The starting design is an 87-residue minibinder directed against an endosialidase from Cellulosilyticum. It rests its second and fourth helices on a surface made mostly of target strands.

Target sequence: MAVVNEIIRVEENGALSFGNYELQEKTKVVDFEVEGRFYKAKTFYEVTKLKRDGALVYESLPGTAVHQFKVTDNGVSFEVEGNGSSQITMELEPATDYKLIISDVTVGNIRSTVSGKLSFSVDCAKEAQTVEIKKVK

Starting design: NNKEKEKIIKEILKIVRKLLKRFGFSEKMTEALVSFMSRVGQKLSVDFLKEILKAVKKLKNKKPKDGSYELMEVFTTVVDEYLGDDD

Backbone model:
Amino acid sequence: MAVVNEIIRVEENGALSFGNYELQEKTKVVDFEVEGRFYKAKTFYEVTKLKRDGALVYESLPGTAVHQFKVTDNGVSFEVEGNGSSQITMELEPATDYKLIISDVTVGNIRSTVSGKLSFSVDCAKEAQTVEIKKVK
Amino acid sequence: NNKEKEKIIKEILKIVRKLLKRFGFSEKMTEALVSFMSRVGQKLSVDFLKEILKAVKKLKNKKPKDGSYELMEVFTTVVDEYLGDDD
């Protein structure tokens, strides 16, 4: 995996890739249109943040690079890399239970807040990690 | 003004470190988040930092589950101010 030098791009399969944690100063792309929705991506070593139509999609502290970000009816999946441990905050469905799977290991169930926020840590020190967040019905 | 800013940042970091540990963040993640706040705080206004200080003080009595998410909302607010998201 590598950082996203374009800051944000659409992959051939329609998934999003974004983030460049190697940058020393914040860099942004605004008004990135995909199927009528407008994304704003901001990224560097301190932060990677993605918004869609003004609402939070993904935020990491420190910065990360994200590949193959897919939003489905049942949840979200993506690959993430960074320099070490990163705290990820996302906005999903409000007050909803999700199963968190990191690199094929079920970490556990976590519940989003009444505003839809979900937060968890990922350790990317050795290698990129896959993340799956699946709604528990 | 710089001296006032550094005093406020020091107090924020002390509170945030204690909160992160109490709310169950790992040592590695605690240090990463404290380091983030330290670096970013230097670039924020004194008035904004005063509001952040008030916010983290309110979390001292929160239970770990509720408190952890509220603390991450404070970090999101800091990120938004630092990145200038009202552009």

Binder Leu33, Phe36, Phe75 and Val79 gather around target Leu61, while binder Phe25, Met29 and Met72 meet target Gln87. Binder Tyr69 covers target Thr113, Leu118 and Ser119, and the acidic tail pairs with target lysines. All structures and binding outcomes here are computational estimates, and none has been measured. Mutations always refer to the binder, and the parent sequence is the best design at that point.

## Design 1

Predicted affinity after Met29Thr, Arg39Tyr and Leu83Glu stands far below that of the parent sequence. In helix 2, Thr29 hydrogen bonds to target Ser85 and Ser121, and Tyr39 trades a salt bridge with target Glu46 for packing. In helix 4, Glu83 gains salt bridges to target Lys42 and Lys49. The new polar contacts may not repay the loss of nonpolar side chains, but no single mutation can be blamed.

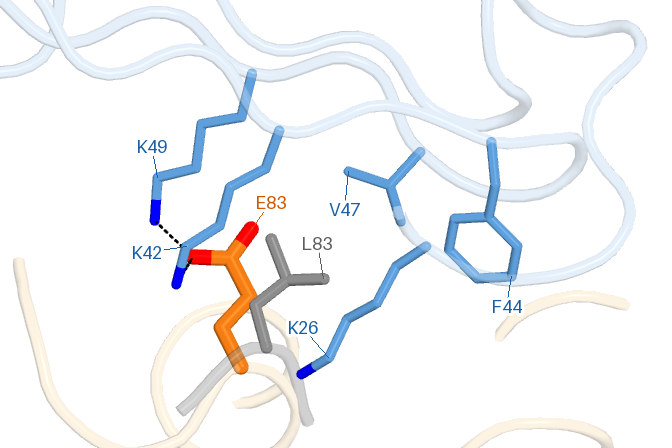
Leu83Glu is shown near target Lys26, Lys42 and Lys49, with the old side chain gray, the new one orange and target residues blue. Dashes in these pictures mark polar contacts in a single prediction; the text counts only contacts that most of the models share.

## Design 2

Val40His, Met72His and Gly84Tyr together register a large drop in computed affinity. In the parent sequence, Met72 lies against target Gln87, while Val40 and Gly84 only graze the target. The variant cannot be placed reliably, so contacts offer no explanation.

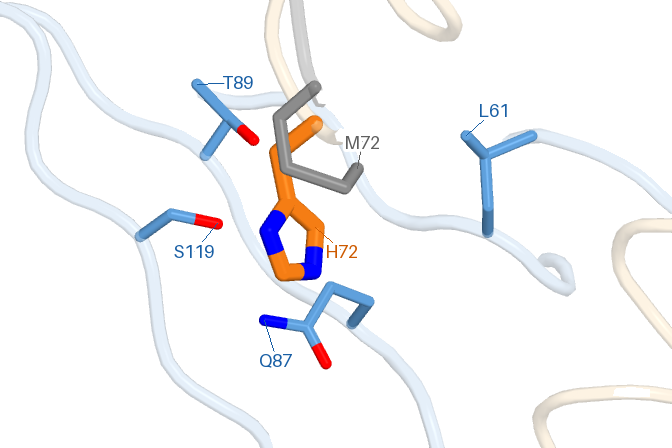
Met72His is shown with target Leu61, Gln87, Thr89 and Ser119.

## Design 3

On this prediction, Phe36Tyr would weaken binding. The helix 2 ring still meets target Glu46 and Leu61 but loses Val47. The added hydroxyl finds no hydrogen bond to the target and probably fits poorly beside this nonpolar patch.

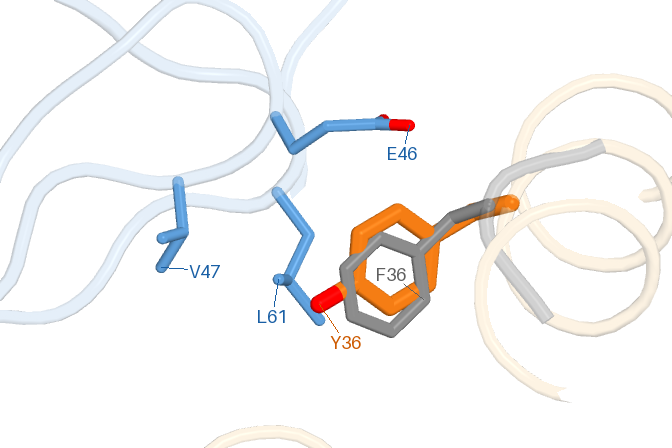
Phe36Tyr is shown with target Glu46, Val47 and Leu61.

## Design 4

The Asp85Val variant is expected to keep about the same affinity. This tail position gives up a salt bridge to target Lys42, and valine makes no lasting contact. An exposed ion pair on a loop may be worth little, since water competes for both charges.

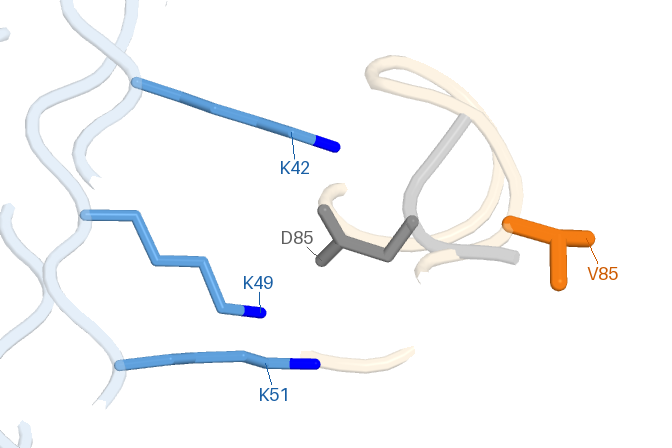
Asp85Val is shown with target Lys42, Lys49 and Lys51.

## Design 5

Modelled affinity after Leu83Trp stands above that of the parent sequence. At the end of helix 4, leucine touches target Lys26 and Lys42, and tryptophan extends this packing to Thr43 and Phe44, although a backbone hydrogen bond to Lys26 is lost. The broad indole ring plausibly suits a site lined by an aromatic ring and the nonpolar stems of lysines. Binder Leu33, Val40 and Tyr82 also gain contacts, and Leu83Trp is carried forward.

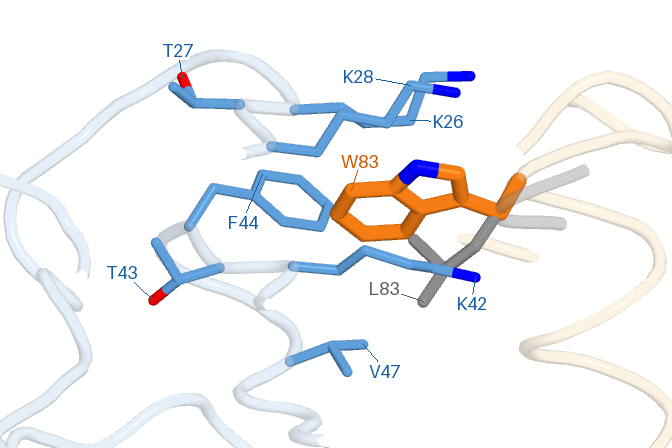
Leu83Trp is shown with target Lys26, Lys42, Thr43 and Phe44.

## Design 6

For Phe75Arg, Thr76Gln and Trp83Asp, the affinity prediction points sharply down. These helix 4 mutations replace the residues that cover target Leu61, hydrogen bond to target Glu59 and fill the site beside target Phe44. No dependable pose emerges, though exchanging two aromatic side chains for charged ones is a likely cause.

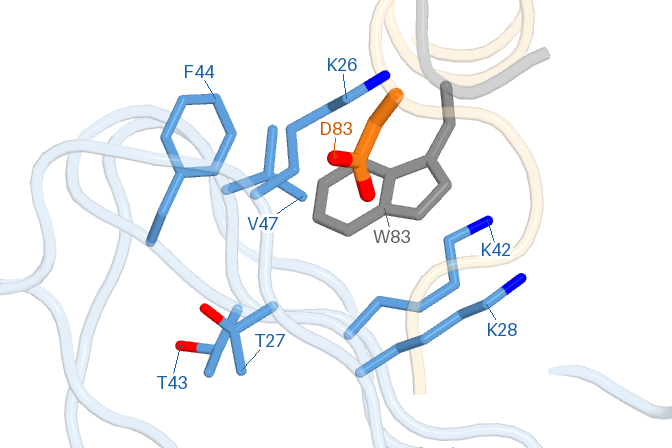
Trp83Asp is shown with target Lys26, Lys42, Thr43 and Phe44, the variant being overlaid on the earlier design's pose.

## Design 7

Phe25Gln with Tyr69Leu would, by this estimate, make binding weaker. Loop residue Gln25 replaces packing against target Gln87 with a hydrogen bond. In helix 4, Leu69 retains target Thr113 but loses Leu118 and the tyrosine's contacts with Ser119, including a hydrogen bond to its backbone. The lost coverage may matter, although the two mutations are not separated.

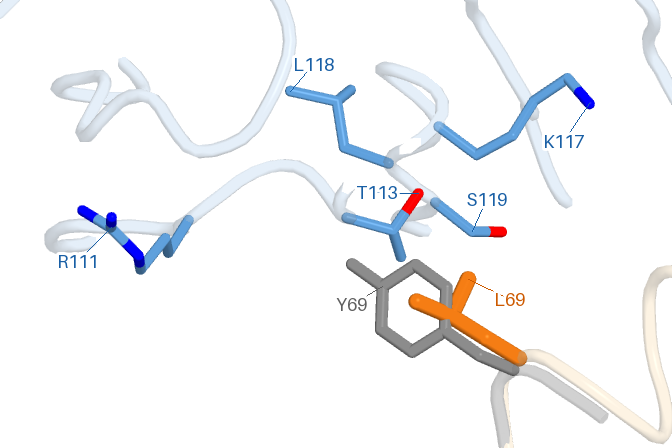
Tyr69Leu is shown with target Thr113, Leu118 and Ser119.

## Design 8

The Val79Thr variant is predicted to lose affinity. This helix 4 residue keeps target Val47, loses Leu61 and gains hydrogen bonds to Lys49 and Glu59. Threonine resembles valine in shape, but in this setting its polar bonds apparently do not offset the lost packing and the cost of removing water from its hydroxyl.

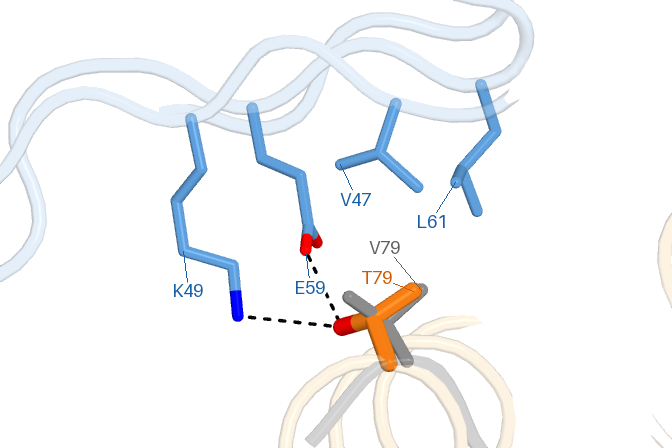
Val79Thr is shown with target Val47, Lys49, Glu59 and Leu61.

## Design 9

Computed affinity after Tyr69Asn, Asp80Glu and Asp87Val falls below that of the parent sequence. Asn69 hydrogen bonds to the backbone of target Arg111 and Ser119 and still touches Thr113 and Leu118. Glu80 adds target Lys51 to its pairing with Lys49, while Val87 surrenders a salt bridge to target Lys42. Losing the aromatic ring may contribute, but the contacts do not clearly explain the decline.

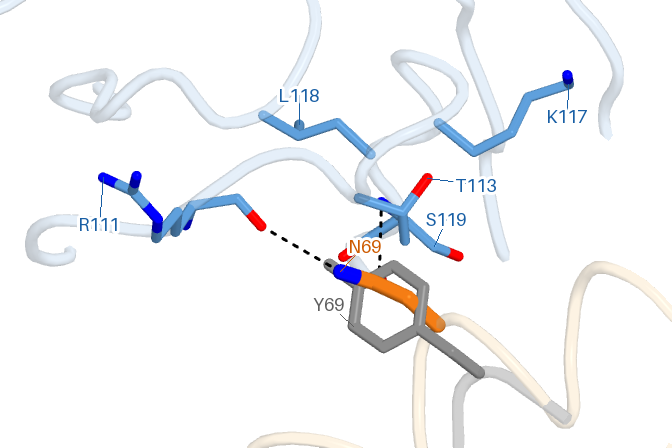
Tyr69Asn is shown with target Arg111, Thr113, Leu118 and Ser119.

## Design 10

Met29Ile and Tyr82Phe leave the affinity prediction essentially flat. Ile29 keeps methionine's contacts with target Ser85, Ser86, Gln87 and Ser121. Phe82 preserves the packing against target Lys26 and Phe44 and the backbone hydrogen bond to Lys26, suggesting that the tyrosine hydroxyl is dispensable. Neither mutation is retained.

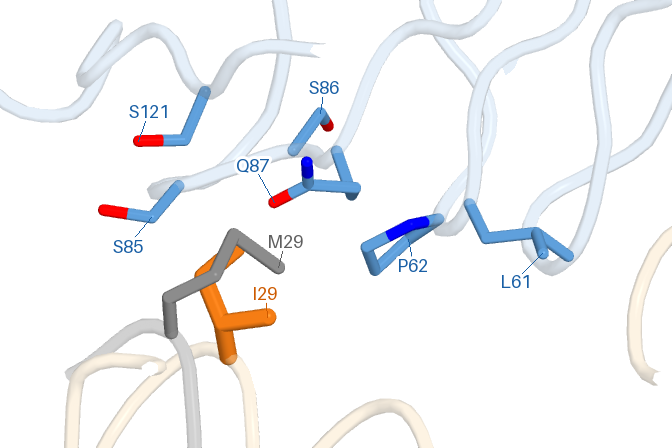
Met29Ile is shown with target Ser85, Ser86, Gln87 and Ser121.

## Design 11

On this prediction, Phe36Val with Val79Thr would strengthen binding. Val36 leaves target Glu46 and Leu61 for Pro62, which binder Ala32 now also touches. Thr79 exchanges packing against target Val47 and Leu61 for a hydrogen bond to Glu59, and binder Phe75 loses Leu61.

Since Val79Thr alone is unfavorable in the same parent sequence, Phe36Val makes the difference, at least alongside Thr79. The smaller side chain may let helix 2 settle against the target's Pro62 loop. Both mutations are carried forward.

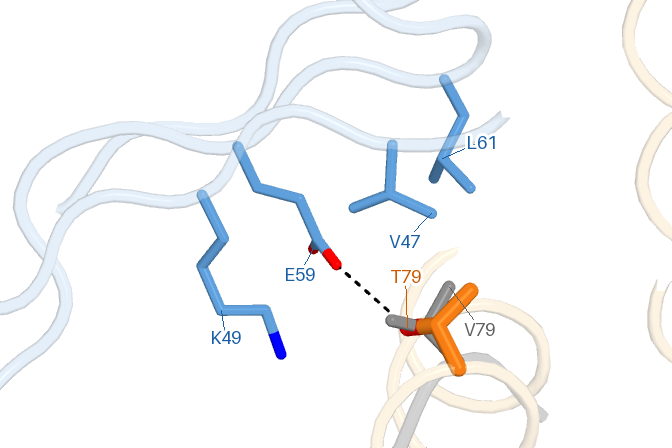
Val79Thr is shown with target Val47, Lys49, Glu59 and Leu61.

## Design 12

The Ala32Glu and Arg39Glu variant is expected to lose affinity. Glu32 gives up alanine's contact with target Pro62, and Glu39 abandons the salt bridge with target Glu46 to hydrogen bond with Ser85. The binder shifts, and its Phe25 and Met29 lose contacts along the target's Ser85 to Gln87 stretch. Repulsion from target Glu46 could drive this movement, as could a charge beside Pro62.

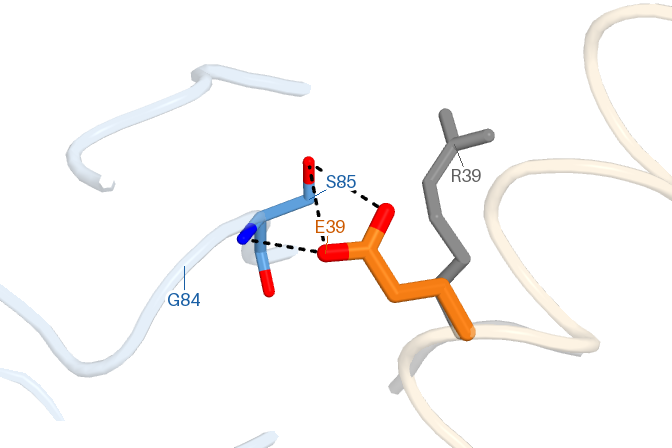
Arg39Glu is shown with target Gly84 and Ser85, the old binder being overlaid on the new pose.

## Design 13

Predicted affinity after Thr76Arg stands about level with that of the parent sequence. A salt bridge replaces the hydrogen bond from helix 4 to target Glu59. Either polar partner appears adequate, perhaps because ordering a long arginine offsets its charge attraction. Thr76 stays.

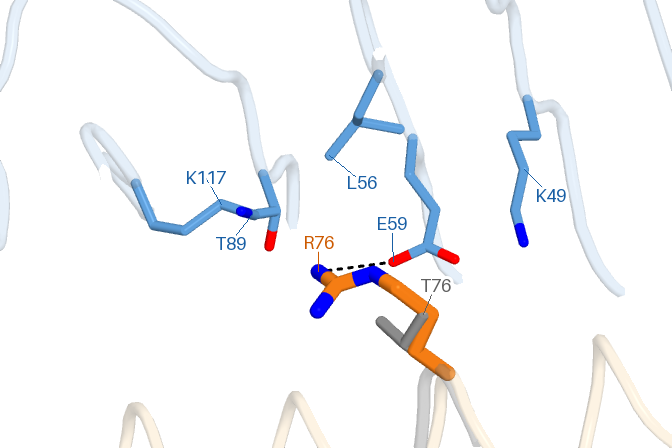
Thr76Arg is shown with target Lys49, Glu59 and Lys117.

## Design 14

Asp86Gln registers little change in modelled affinity. The tail loses a salt bridge to target Lys51, and glutamine finds no stable partner, while binder Phe75 and Asp87 pick up contacts. As with Asp85Val, a single tail charge seems expendable, and the mutation is not kept.

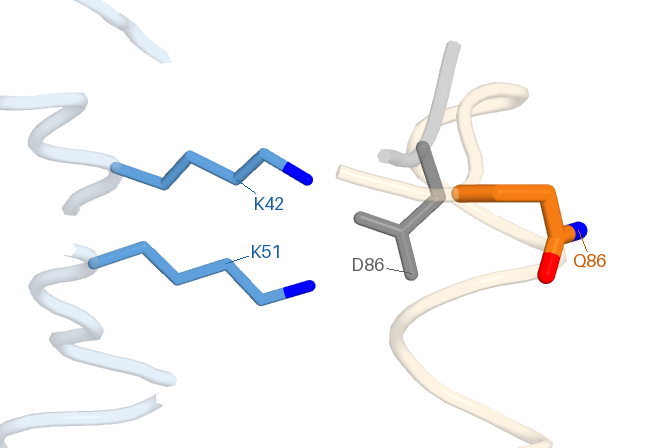
Asp86Gln is shown with target Lys42 and Lys51.

## Design 15

Arg39Asn, Val40Leu and Thr77Lys would together make predicted binding stronger. Asn39 loses target Tyr45 and holds Glu46 through a hydrogen bond in place of a salt bridge. The longer Leu40 keeps target Glu46 and reaches Phe44, while position 77 in helix 4 has no persistent target contact before or after.

Elsewhere, binder Phe75 regains target Leu61, Thr79 bonds to target Lys49, and Asp80 pairs with target Lys51. Added packing from helix 2 is a plausible contributor, but no mutation is isolated. All three are carried forward.

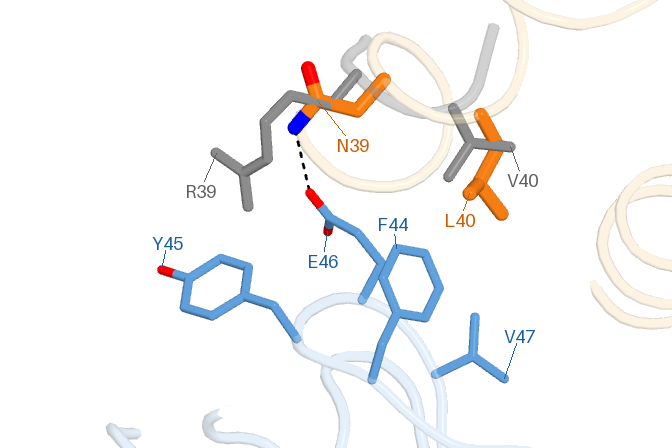
Arg39Asn and Val40Leu are shown with target Phe44, Tyr45, Glu46 and Val47.

## Design 16

The Val36Lys, Met72Lys and Trp83Tyr variant is predicted to lose much of its affinity. It places charges where nonpolar side chains meet target Pro62 and Gln87, and shrinks the ring beside target Phe44. Burying lysines is probably costly, but without a trustworthy pose the cause remains uncertain.

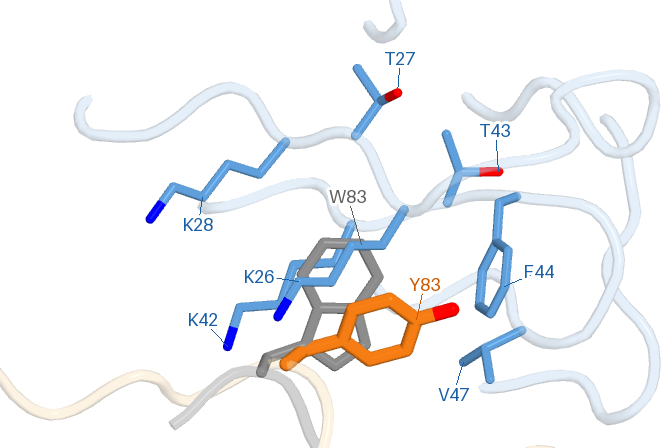
Trp83Tyr is shown with target Lys26, Lys42, Thr43 and Phe44, the variant being overlaid on the earlier design's pose.

## Design 17

Computed affinity after Val36Gly and Asp86Ser stands below that of the parent sequence. Gly36 loses target Pro62, and binder Leu33 and Leu40 also shed contacts. Ser86 forfeits salt bridges to target Lys28 and Lys42. The earlier tolerance of Asp86Gln points toward glycine, which removes packing and can destabilize a helix, although the tail's contacts have changed since that design.

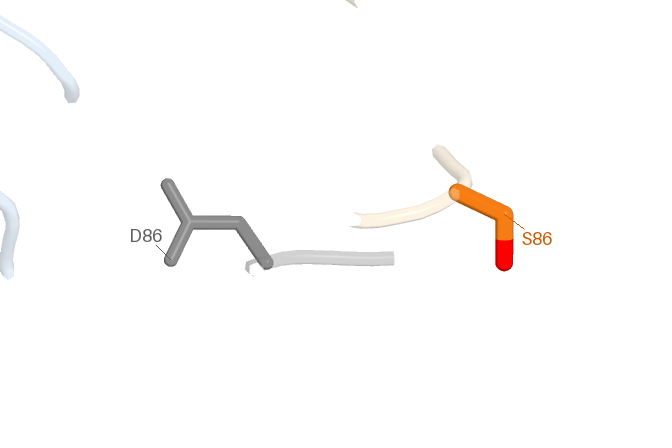
Asp86Ser is shown with the old binder overlaid on the new pose and no target residue near enough to draw.

## Design 18

With Phe25Tyr, Leu40Met and Tyr69His, the affinity prediction points down. Tyr25 still meets target Gln87, and Met40 keeps target Phe44 while exchanging Glu46 for Val47. His69 retains target Thr113 and Lys117 but loses Leu118 and Ser119, including the hydrogen bond to the Ser119 backbone. The smaller ring may cover this strand less well, though its effect is not isolated.

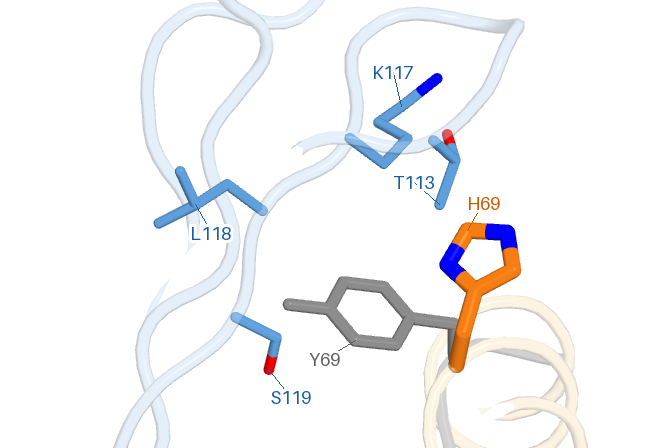
Tyr69His is shown with target Thr113, Lys117, Leu118 and Ser119.

## Overall outcome

Design 15 is the best overall, with a confidently modelled interface and predicted binding far stronger than at the start. It carries Phe36Val, Arg39Asn, Val40Leu, Thr77Lys, Val79Thr and Leu83Trp.

Final sequence: NNKEKEKIIKEILKIVRKLLKRFGFSEKMTEALVSVMSNLGQKLSVDFLKEILKAVKKLKNKKPKDGSYELMEVFTKVTDEYWGDDD

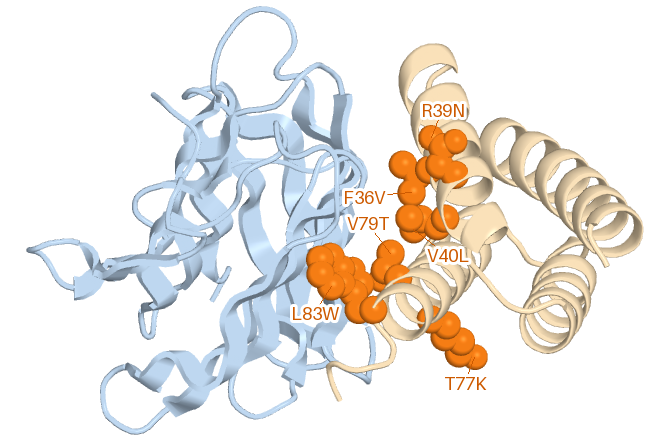
The final complex shows the target in pale blue, the binder in pale orange and the side chains that differ from the start as orange spheres.

The predictions favor a large aromatic residue at binder position 83, where tryptophan meets target Lys26, Lys42, Thr43 and Phe44, with Leu40 and an aromatic residue at 82 also covering Phe44. They favor compact nonpolar residues at 32 and 36 against target Pro62, and retain Leu33 and Phe75 over target Leu61 and nonpolar residues at 25, 29 and 72 around target Gln87. Tyrosine appears preferred at 69, since every replacement is unfavorable, though each comes with other mutations.

Polar side chains suit binder position 39 opposite target Glu46, position 76 opposite Glu59 and position 80 opposite Lys49 and Lys51. Thr79 is favored only in designs that also have Val36, and single tail charges at 85 or 86 seem to matter little. The predictions argue against tyrosine at 36 and, less directly, against glycine there, an acid at 39 or 83, and charges at the packing positions 32, 36, 72 and 75. On this surface, extra hydrogen bonds or salt bridges alone do not reliably improve predicted binding.